Engineer: A phenylalanine on a loop marks the site on our target, the 14 kDa fatty acid-binding protein of Schistosoma mansoni.

The target sequence is: MSSFLGKWKLSESHNFDAVMSKLGVSWATRQIGNTVTPTVTFTMDGDKMTMLTESTFKNLSCTFKFGEEFDEKTSDGRNVKSVVEKNSESKLTQTQVDPKNTTVIVREVDGDTMKTTVTVGDVTAIRNYKRLS

The starting minibinder, 70 residues long, is: GNEFKIEVKLSSPEEYENLFNMFPKSSQRGLAEEARAEAKKRTGRDSFTPKETMAIVVEILREAVKYLAQ

Folding the sequences together gives this model.
Amino acid sequence: MSSFLGKWKLSESHNFDAVMSKLGVSWATRQIGNTVTPTVTFTMDGDKMTMLTESTFKNLSCTFKFGEEFDEKTSDGRNVKSVVEKNSESKLTQTQVDPKNTTVIVREVDGDTMKTTVTVGDVTAIRNYKRLS
Amino acid sequence: GNEFKIEVKLSSPEEYENLFNMFPKSSQRGLAEEARAEAKKRTGRDSFTPKETMAIVVEILREAVKYLAQ
């Protein structure tokens, strides 16, 4: 059973503005991204994982199979080709490719903490979550 | 099968003003400055009421939420 299953709340965010800026996200949109503290819910249905992101202004969800490329509109508005690799029951690596950038999101669960890093080029953000359920 | 769903939960100007009020003061100030610059571009004037400024702030945020949702 995947350690990711359940609901998580953003508790720490470091250097996220720099990553968003690298991706070409407008200043106004970055203020939203720097201020809101979303929850993320992971569920499984068969071999498909759904990641539901909720905040006070917007909800979005994405459903995928591990190892299979899919089209995604990212929360910052990019159209990307995405793949999520399951490294272990406690580690996922997501790669998002658009014409200008490759973004790598590594998520790793340790008990009630999910450490998330977002890397674009030589810029890395840390966005850590605490388990709500 | 990829299924991607987005629901924007804000519609009224008041709801966007509430979002603005969640920002740190420095971000509020920067957004108001951007709104005043846009108002100057539209009208040629150098001075605007808080109400005029907020109306453009709401426009900026409404577009930002759409972009982020796409």
């Amino acid at each position: 059973m995947s350690s990711f299953l359940g609901k998580w709340k953003l508790s720490e965010s470091h250097n996220f503005d720099a990553v968003m800026s690298k991706l070409g996200v407008s200043w106004a949109t970055r203020q939203i991204g720097n201020t809101v503290t979303p929850t993320v819910t992971f569920t499984m249905d068969g071999d498909k994982m759904t990641m539901l992101t909720e905040s006070t202004f917007k909800n979005l969800s994405c459903t995928f199979k591990f190892g299979e490329e899919f089209d995604e509109k990212t929360s910052d508005g990019r159209n990307v080709k995405s793949v999520v690799e399951k490294n272990s029951e406690s580690k996922l690596t997501q790669t998002q490719v658009d014409p200008k950038n490759t973004t790598v999101i590594v998520r790793e669960v340790d008990g009630d903490t999910m450490k998330t890093t977002v890397t674009v080029g030589d810029v890395t953000a840390i966005r850590n979550y605490k388990r709500l359920s | 099968g990829n299924e991607f769903k987005i629901e924007v939960k804000l519609s009224s100007p008041e709801e966007y003003e509430n979002l603005f009020n969640m920002f740190p003061k420095s971000s509020q100030r920067g957004l108001a400055e951007e709104a005043r610059a846009e108002a100057k571009k539209r009208t040629g004037r150098d001075s605007f009421t808080p109400k005029e400024t907020m109306a453009i702030v709401v426009e900026i945020l409404r577009e930002a939420v759409k972009y982020l949702a796409q």

How do they meet?

Analyst: All the structures and binding effects here come from computation rather than measurement. That phenylalanine, target F57, touches binder K9, L10 and V65. The binder's first strand pairs with a target strand through backbone hydrogen bonds to N59, S61 and T63, while its helices rest against the target's helical residues W27, A28, T29, Q31 and I32.

Engineer: Can you tell me if K9Y makes this a weaker binder?

Analyst: Yes, it is predicted to be weaker. Binder K9, in the loop after the first strand, hydrogen-bonds to the backbone of target S55 and lies against T56, F57 and K58. Tyrosine gains a hydrogen bond to target N59 but loses S55 and T56. A flexible, charged side chain may suit this loop better than a stiff ring. The starting design remains the current lead.

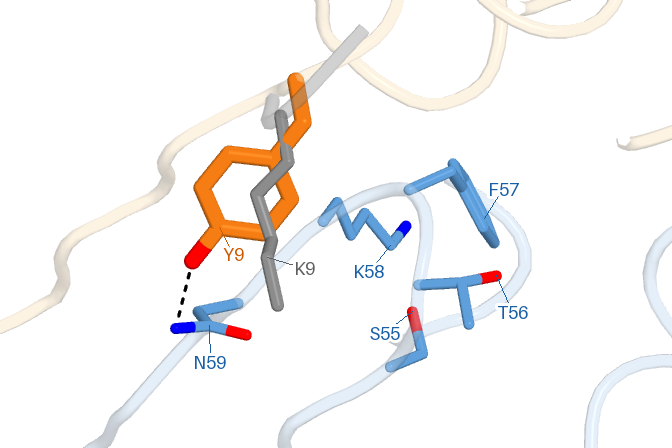
K9Y beside target S55, T56, F57, K58 and N59, with the old side chain gray, the new one orange and target residues blue. In every panel, a dashed line is a polar contact in that particular model; the discussion ignores those that don't recur across predictions.

Engineer: Does V65Y favor binding or disfavor it?

Analyst: It disfavors it, according to the prediction. Binder V65, in the third helix, rests against target F57. With tyrosine there, the complex has no reliable modelled arrangement. The larger ring could crowd F57, but there are no new contacts to check that against.

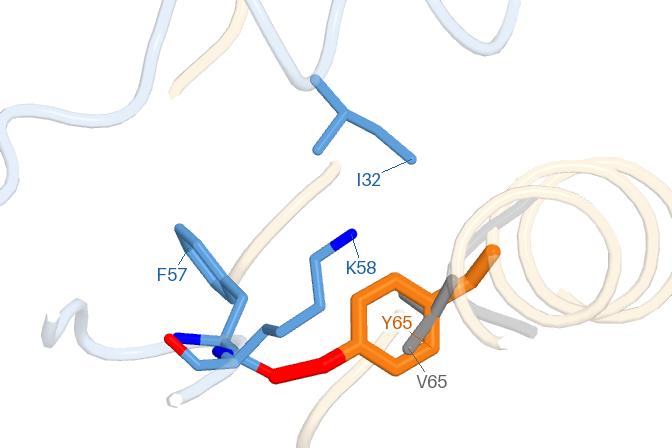
V65Y with target I32, F57 and K58.

Engineer: Would an I6L variant lose grip on the target?

Analyst: No, its predicted grip stays about the same. Either side chain at this position in the binder's first strand leans on target K58, so the different branching seems to matter little. The current lead keeps isoleucine.

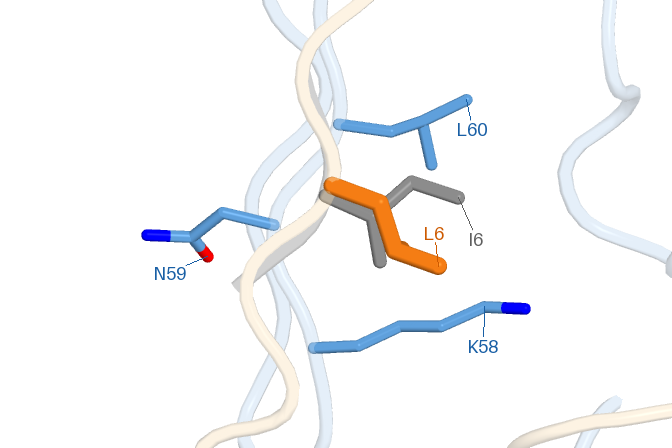
I6L with target K58, N59 and L60.

Engineer: If I60L were made, would binding suffer?

Analyst: Yes, binding is expected to suffer. Binder I60, in the third helix, only grazes target A28, and the leucine variant cannot be placed with confidence. So faint a contact doesn't explain the loss.

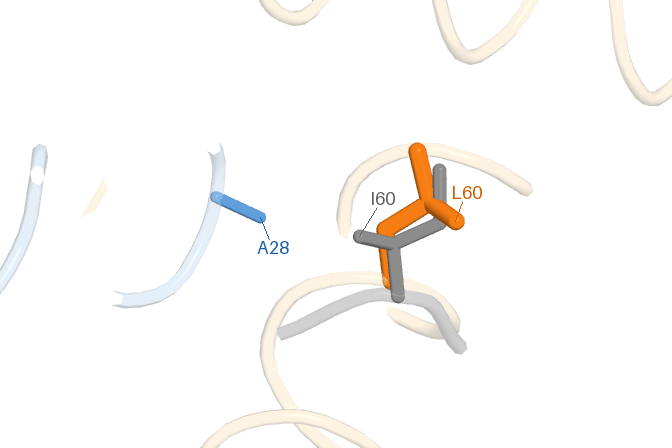
I60L with target A28.

Engineer: Good or bad for binding: F23L/G30I/V65Y?

Analyst: Bad, as modelled. Binder F23, in a loop, touches target Q31, I32 and T35, whereas leucine reaches only Q31. In the second helix, isoleucine settles against target W27, which glycine hardly reaches. Binder Y65 keeps the contact with target F57 and adds hydrogen bonds to F57 and K58, while binder L68 loses target S75 and D76. V65Y is a suspect because it also fares worse alone, but the other two have unknown shares. None is kept.

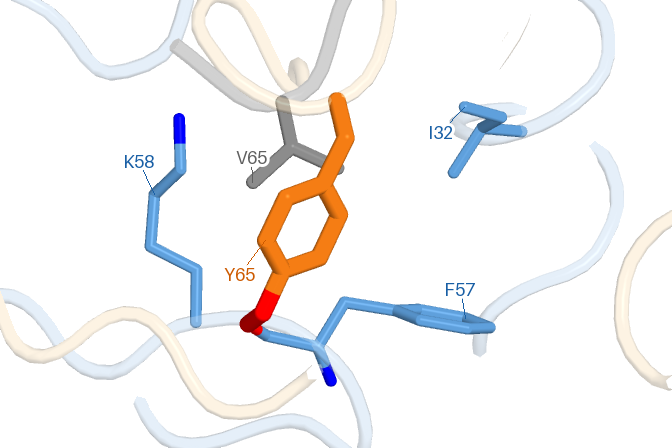
V65Y, within F23L/G30I/V65Y, with target I32, F57 and K58.

Engineer: I was wondering whether E3N weakens the binder.

Analyst: No, it is predicted to be slightly stronger. This residue, just before the binder's first strand, keeps its backbone pairing with target T63. Asparagine adds another hydrogen bond to the T63 backbone and nestles against target F70. The short, neutral amide plausibly helps fasten the end of the paired strands. E3N joins the current lead.

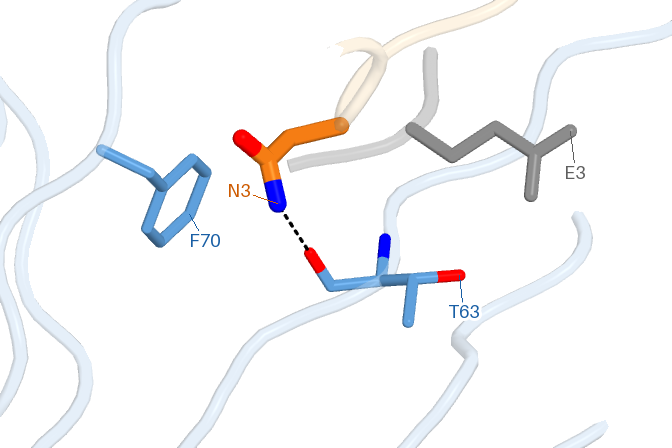
E3N with target T63 and F70.

Engineer: Does L10F/L61F/Y67Q favor binding or disfavor it?

Analyst: It disfavors it in the computed comparison. In the current lead, loop residue L10 touches target F57. In the binder's third helix, L61 has no consistent target partner, and Y67 hydrogen-bonds through its backbone to target S75. The variant gives no trustworthy structure, so I can't separate the effect of two bulkier side chains from that of losing the tyrosine ring. All three changes are dropped.

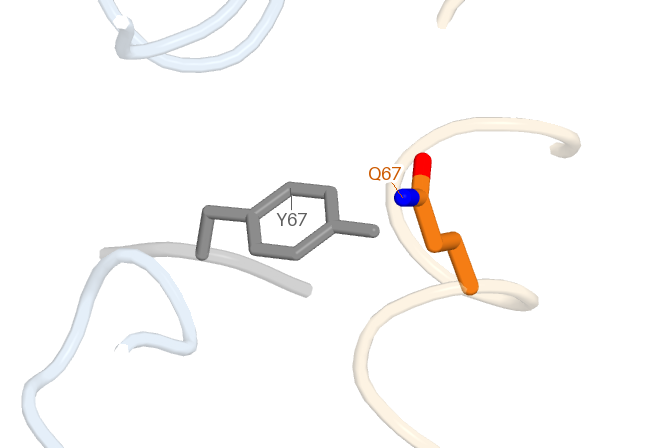
Y67Q, with the old binder laid onto the new pose and no target residue close enough to draw.

Engineer: Would K9N loosen the binder's grip?

Analyst: Probably, though the prediction leaves some doubt. Asparagine keeps the hydrogen bonds to the backbone of target S55 and F57 and adds one to N59, but no longer lies against T56 or N59. Like tyrosine, it gives up lysine's charge and long flexible chain, which may be worth more than the extra bond. K9 stays.

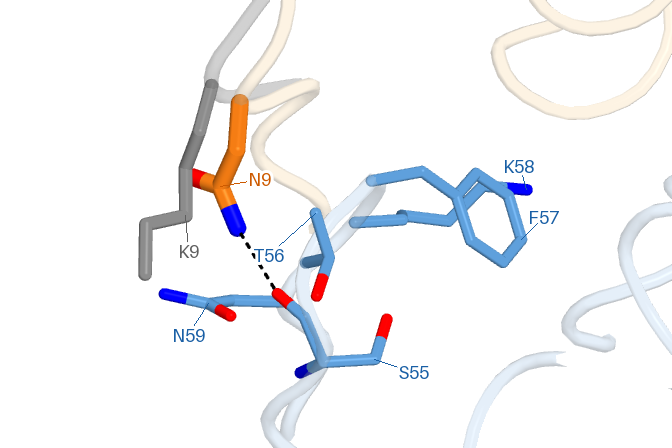
K9N with target S55, T56, F57, K58 and N59.

Engineer: Would binding suffer with A69P?

Analyst: No, predicted binding improves slightly. Alanine in the binder's tail merely brushes target L60, K73 and S75. Proline sits elsewhere, against target F16, M20, V25 and D76, and its rigid, nonpolar ring seems suited to that mostly hydrophobic patch. Binder A64 and K66 also gain hydrogen bonds from their backbones to target T29 and K58, respectively, although binder F23 loses target T35. A69P is carried forward.

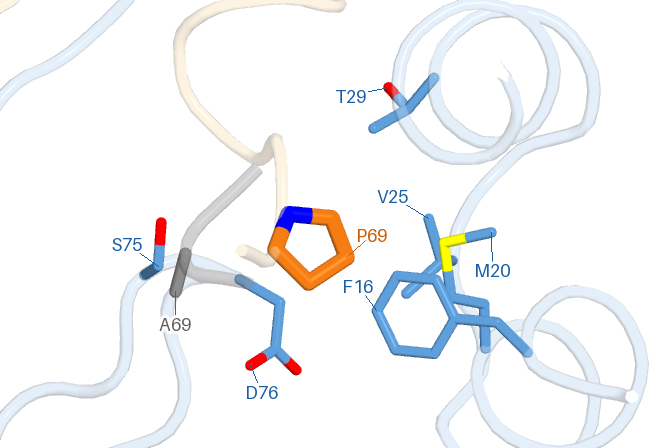
A69P with target F16, M20, V25, T29, S75 and D76, the old binder laid onto the new pose.

Engineer: Is L68T good or bad for binding?

Analyst: Good, by a large predicted margin. Yet leucine and threonine at this tail position both touch target T29, I32 and F57, and both hydrogen-bond through the backbone to target K58 and S75. Elsewhere, binder V65 and Q70 replace L19 and M22 against target F57, binder F23 regains target T35, and binder A64 stops packing against target A28. The smaller side chain may let the interface settle differently, but the contacts don't account for so large a gain. This variant becomes the current lead.

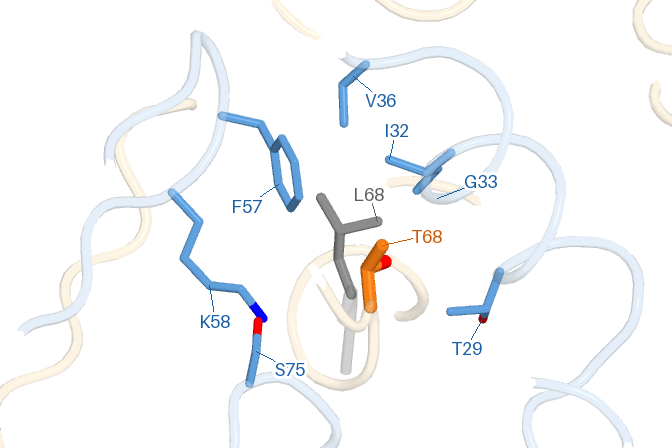
L68T with target T29, I32, G33, V36, F57, K58 and S75.

Engineer: Might F4T/F23L/T68L make it a weaker binder?

Analyst: No, a stronger one by prediction. In the binder's first strand, F4 rests on target E72 and K73, while threonine touches target C62 and E72 and hydrogen-bonds to the K73 backbone. A small hydroxyl-bearing residue suits a strand beside an available backbone partner. Binder L23 keeps target T35 but gives up Q31 and I32. Binder position 68 keeps its partners on returning to leucine, and binder L19 and M22 return to target F57 as V65 and Q70 leave it.

All three changes enter the current lead, and none can claim the credit alone. The set reverses L68T and shares F23L with a poorer variant, which suggests that the company a change keeps matters.

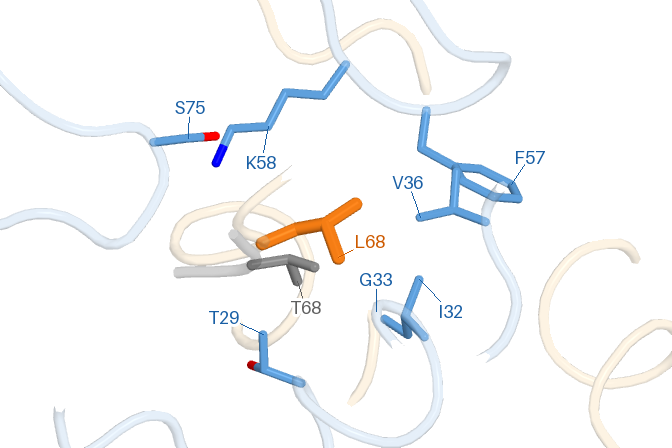
T68L with target T29, I32, G33, V36, F57, K58 and S75.

Engineer: Does K5H favor binding or disfavor it?

Analyst: Neither, it seems from the prediction. This binder strand residue pairs with target S61 backbone to backbone, which histidine can do as well as lysine. Binder L68 loses contact with target F57 at no evident cost. K5 is retained.

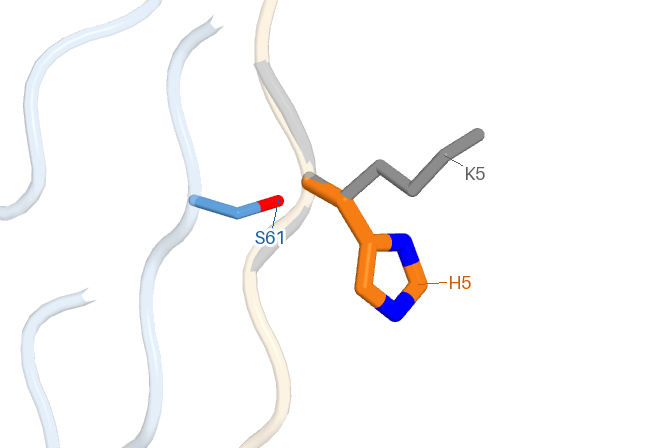
K5H with target S61.

Engineer: If the P50A variant were made, would it lose grip?

Analyst: No, its modelled grip is about the same. Position 50 lies in the binder's third helix, and neither residue makes lasting contact with the target, which fits the neutral result. The current lead keeps proline.

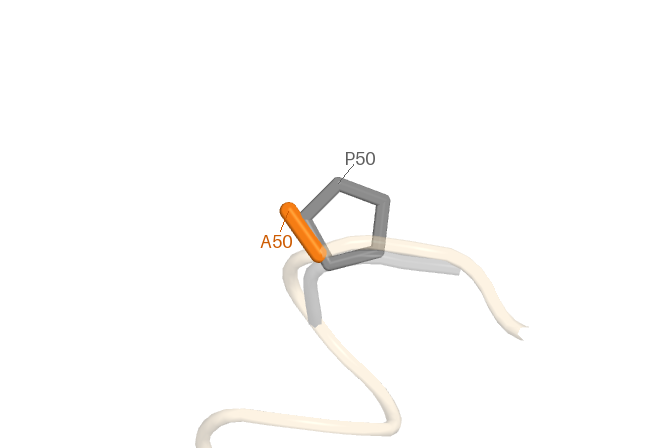
P50A, with no target residue near enough to draw.

Engineer: Would binding suffer from Q70S?

Analyst: No, it is expected to hold steady. The binder's terminal glutamine touches target P38 and T53 and hydrogen-bonds to S55, K58 and R127. The shorter serine keeps target T53 and R127, loses the others and bonds to target S75 instead. One set of polar contacts appears to offset the other, and Q70 stays.

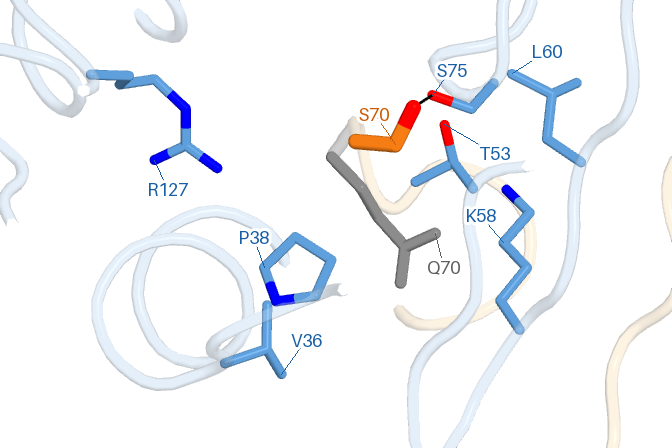
Q70S with target V36, P38, T53, K58, L60, S75 and R127.

Engineer: Which design is best overall?

Analyst: The one carrying E3N/F4T/F23L/A69P, with leucine back at position 68. It is predicted to bind far better than the start, and its interface is modelled with confidence.

Its sequence is: GNNTKIEVKLSSPEEYENLFNMLPKSSQRGLAEEARAEAKKRTGRDSFTPKETMAIVVEILREAVKYLPQ

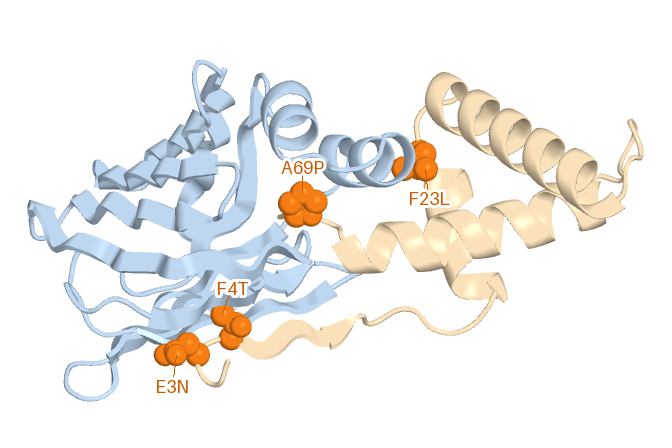
The whole final complex, with the target pale blue, the binder pale orange and side chains that differ from the start as orange spheres.

Engineer: So what does this target want from a binder?

Analyst: The predictions favor backbone pairing from binder positions 3, 5, 7 and 9 to target T63, S61, N59 and F57. Short polar side chains that reach the target's backbone fit at binder positions 3 and 4, though the evidence for T4 comes from a combination. At position 9, long, flexible lysine is preferred.

They also favor nonpolar cover for target F57 and I32, supplied by binder L10, L19, M22, L61 and L68. In the tail, binder P69 meets target F16, M20 and V25, and either glutamine or serine supplies hydrogen bonds at the end. Binder position 68 accepts leucine or threonine, with threonine far ahead in the only direct comparison.

Binder positions 5, 6 and 50 tolerate the changes tried. The predictions argue against tyrosine at 9 or 65, probably asparagine at 9, and the L10F/L61F/Y67Q combination. They also argue against I60L, so even a conservative change at a marginal contact needs checking.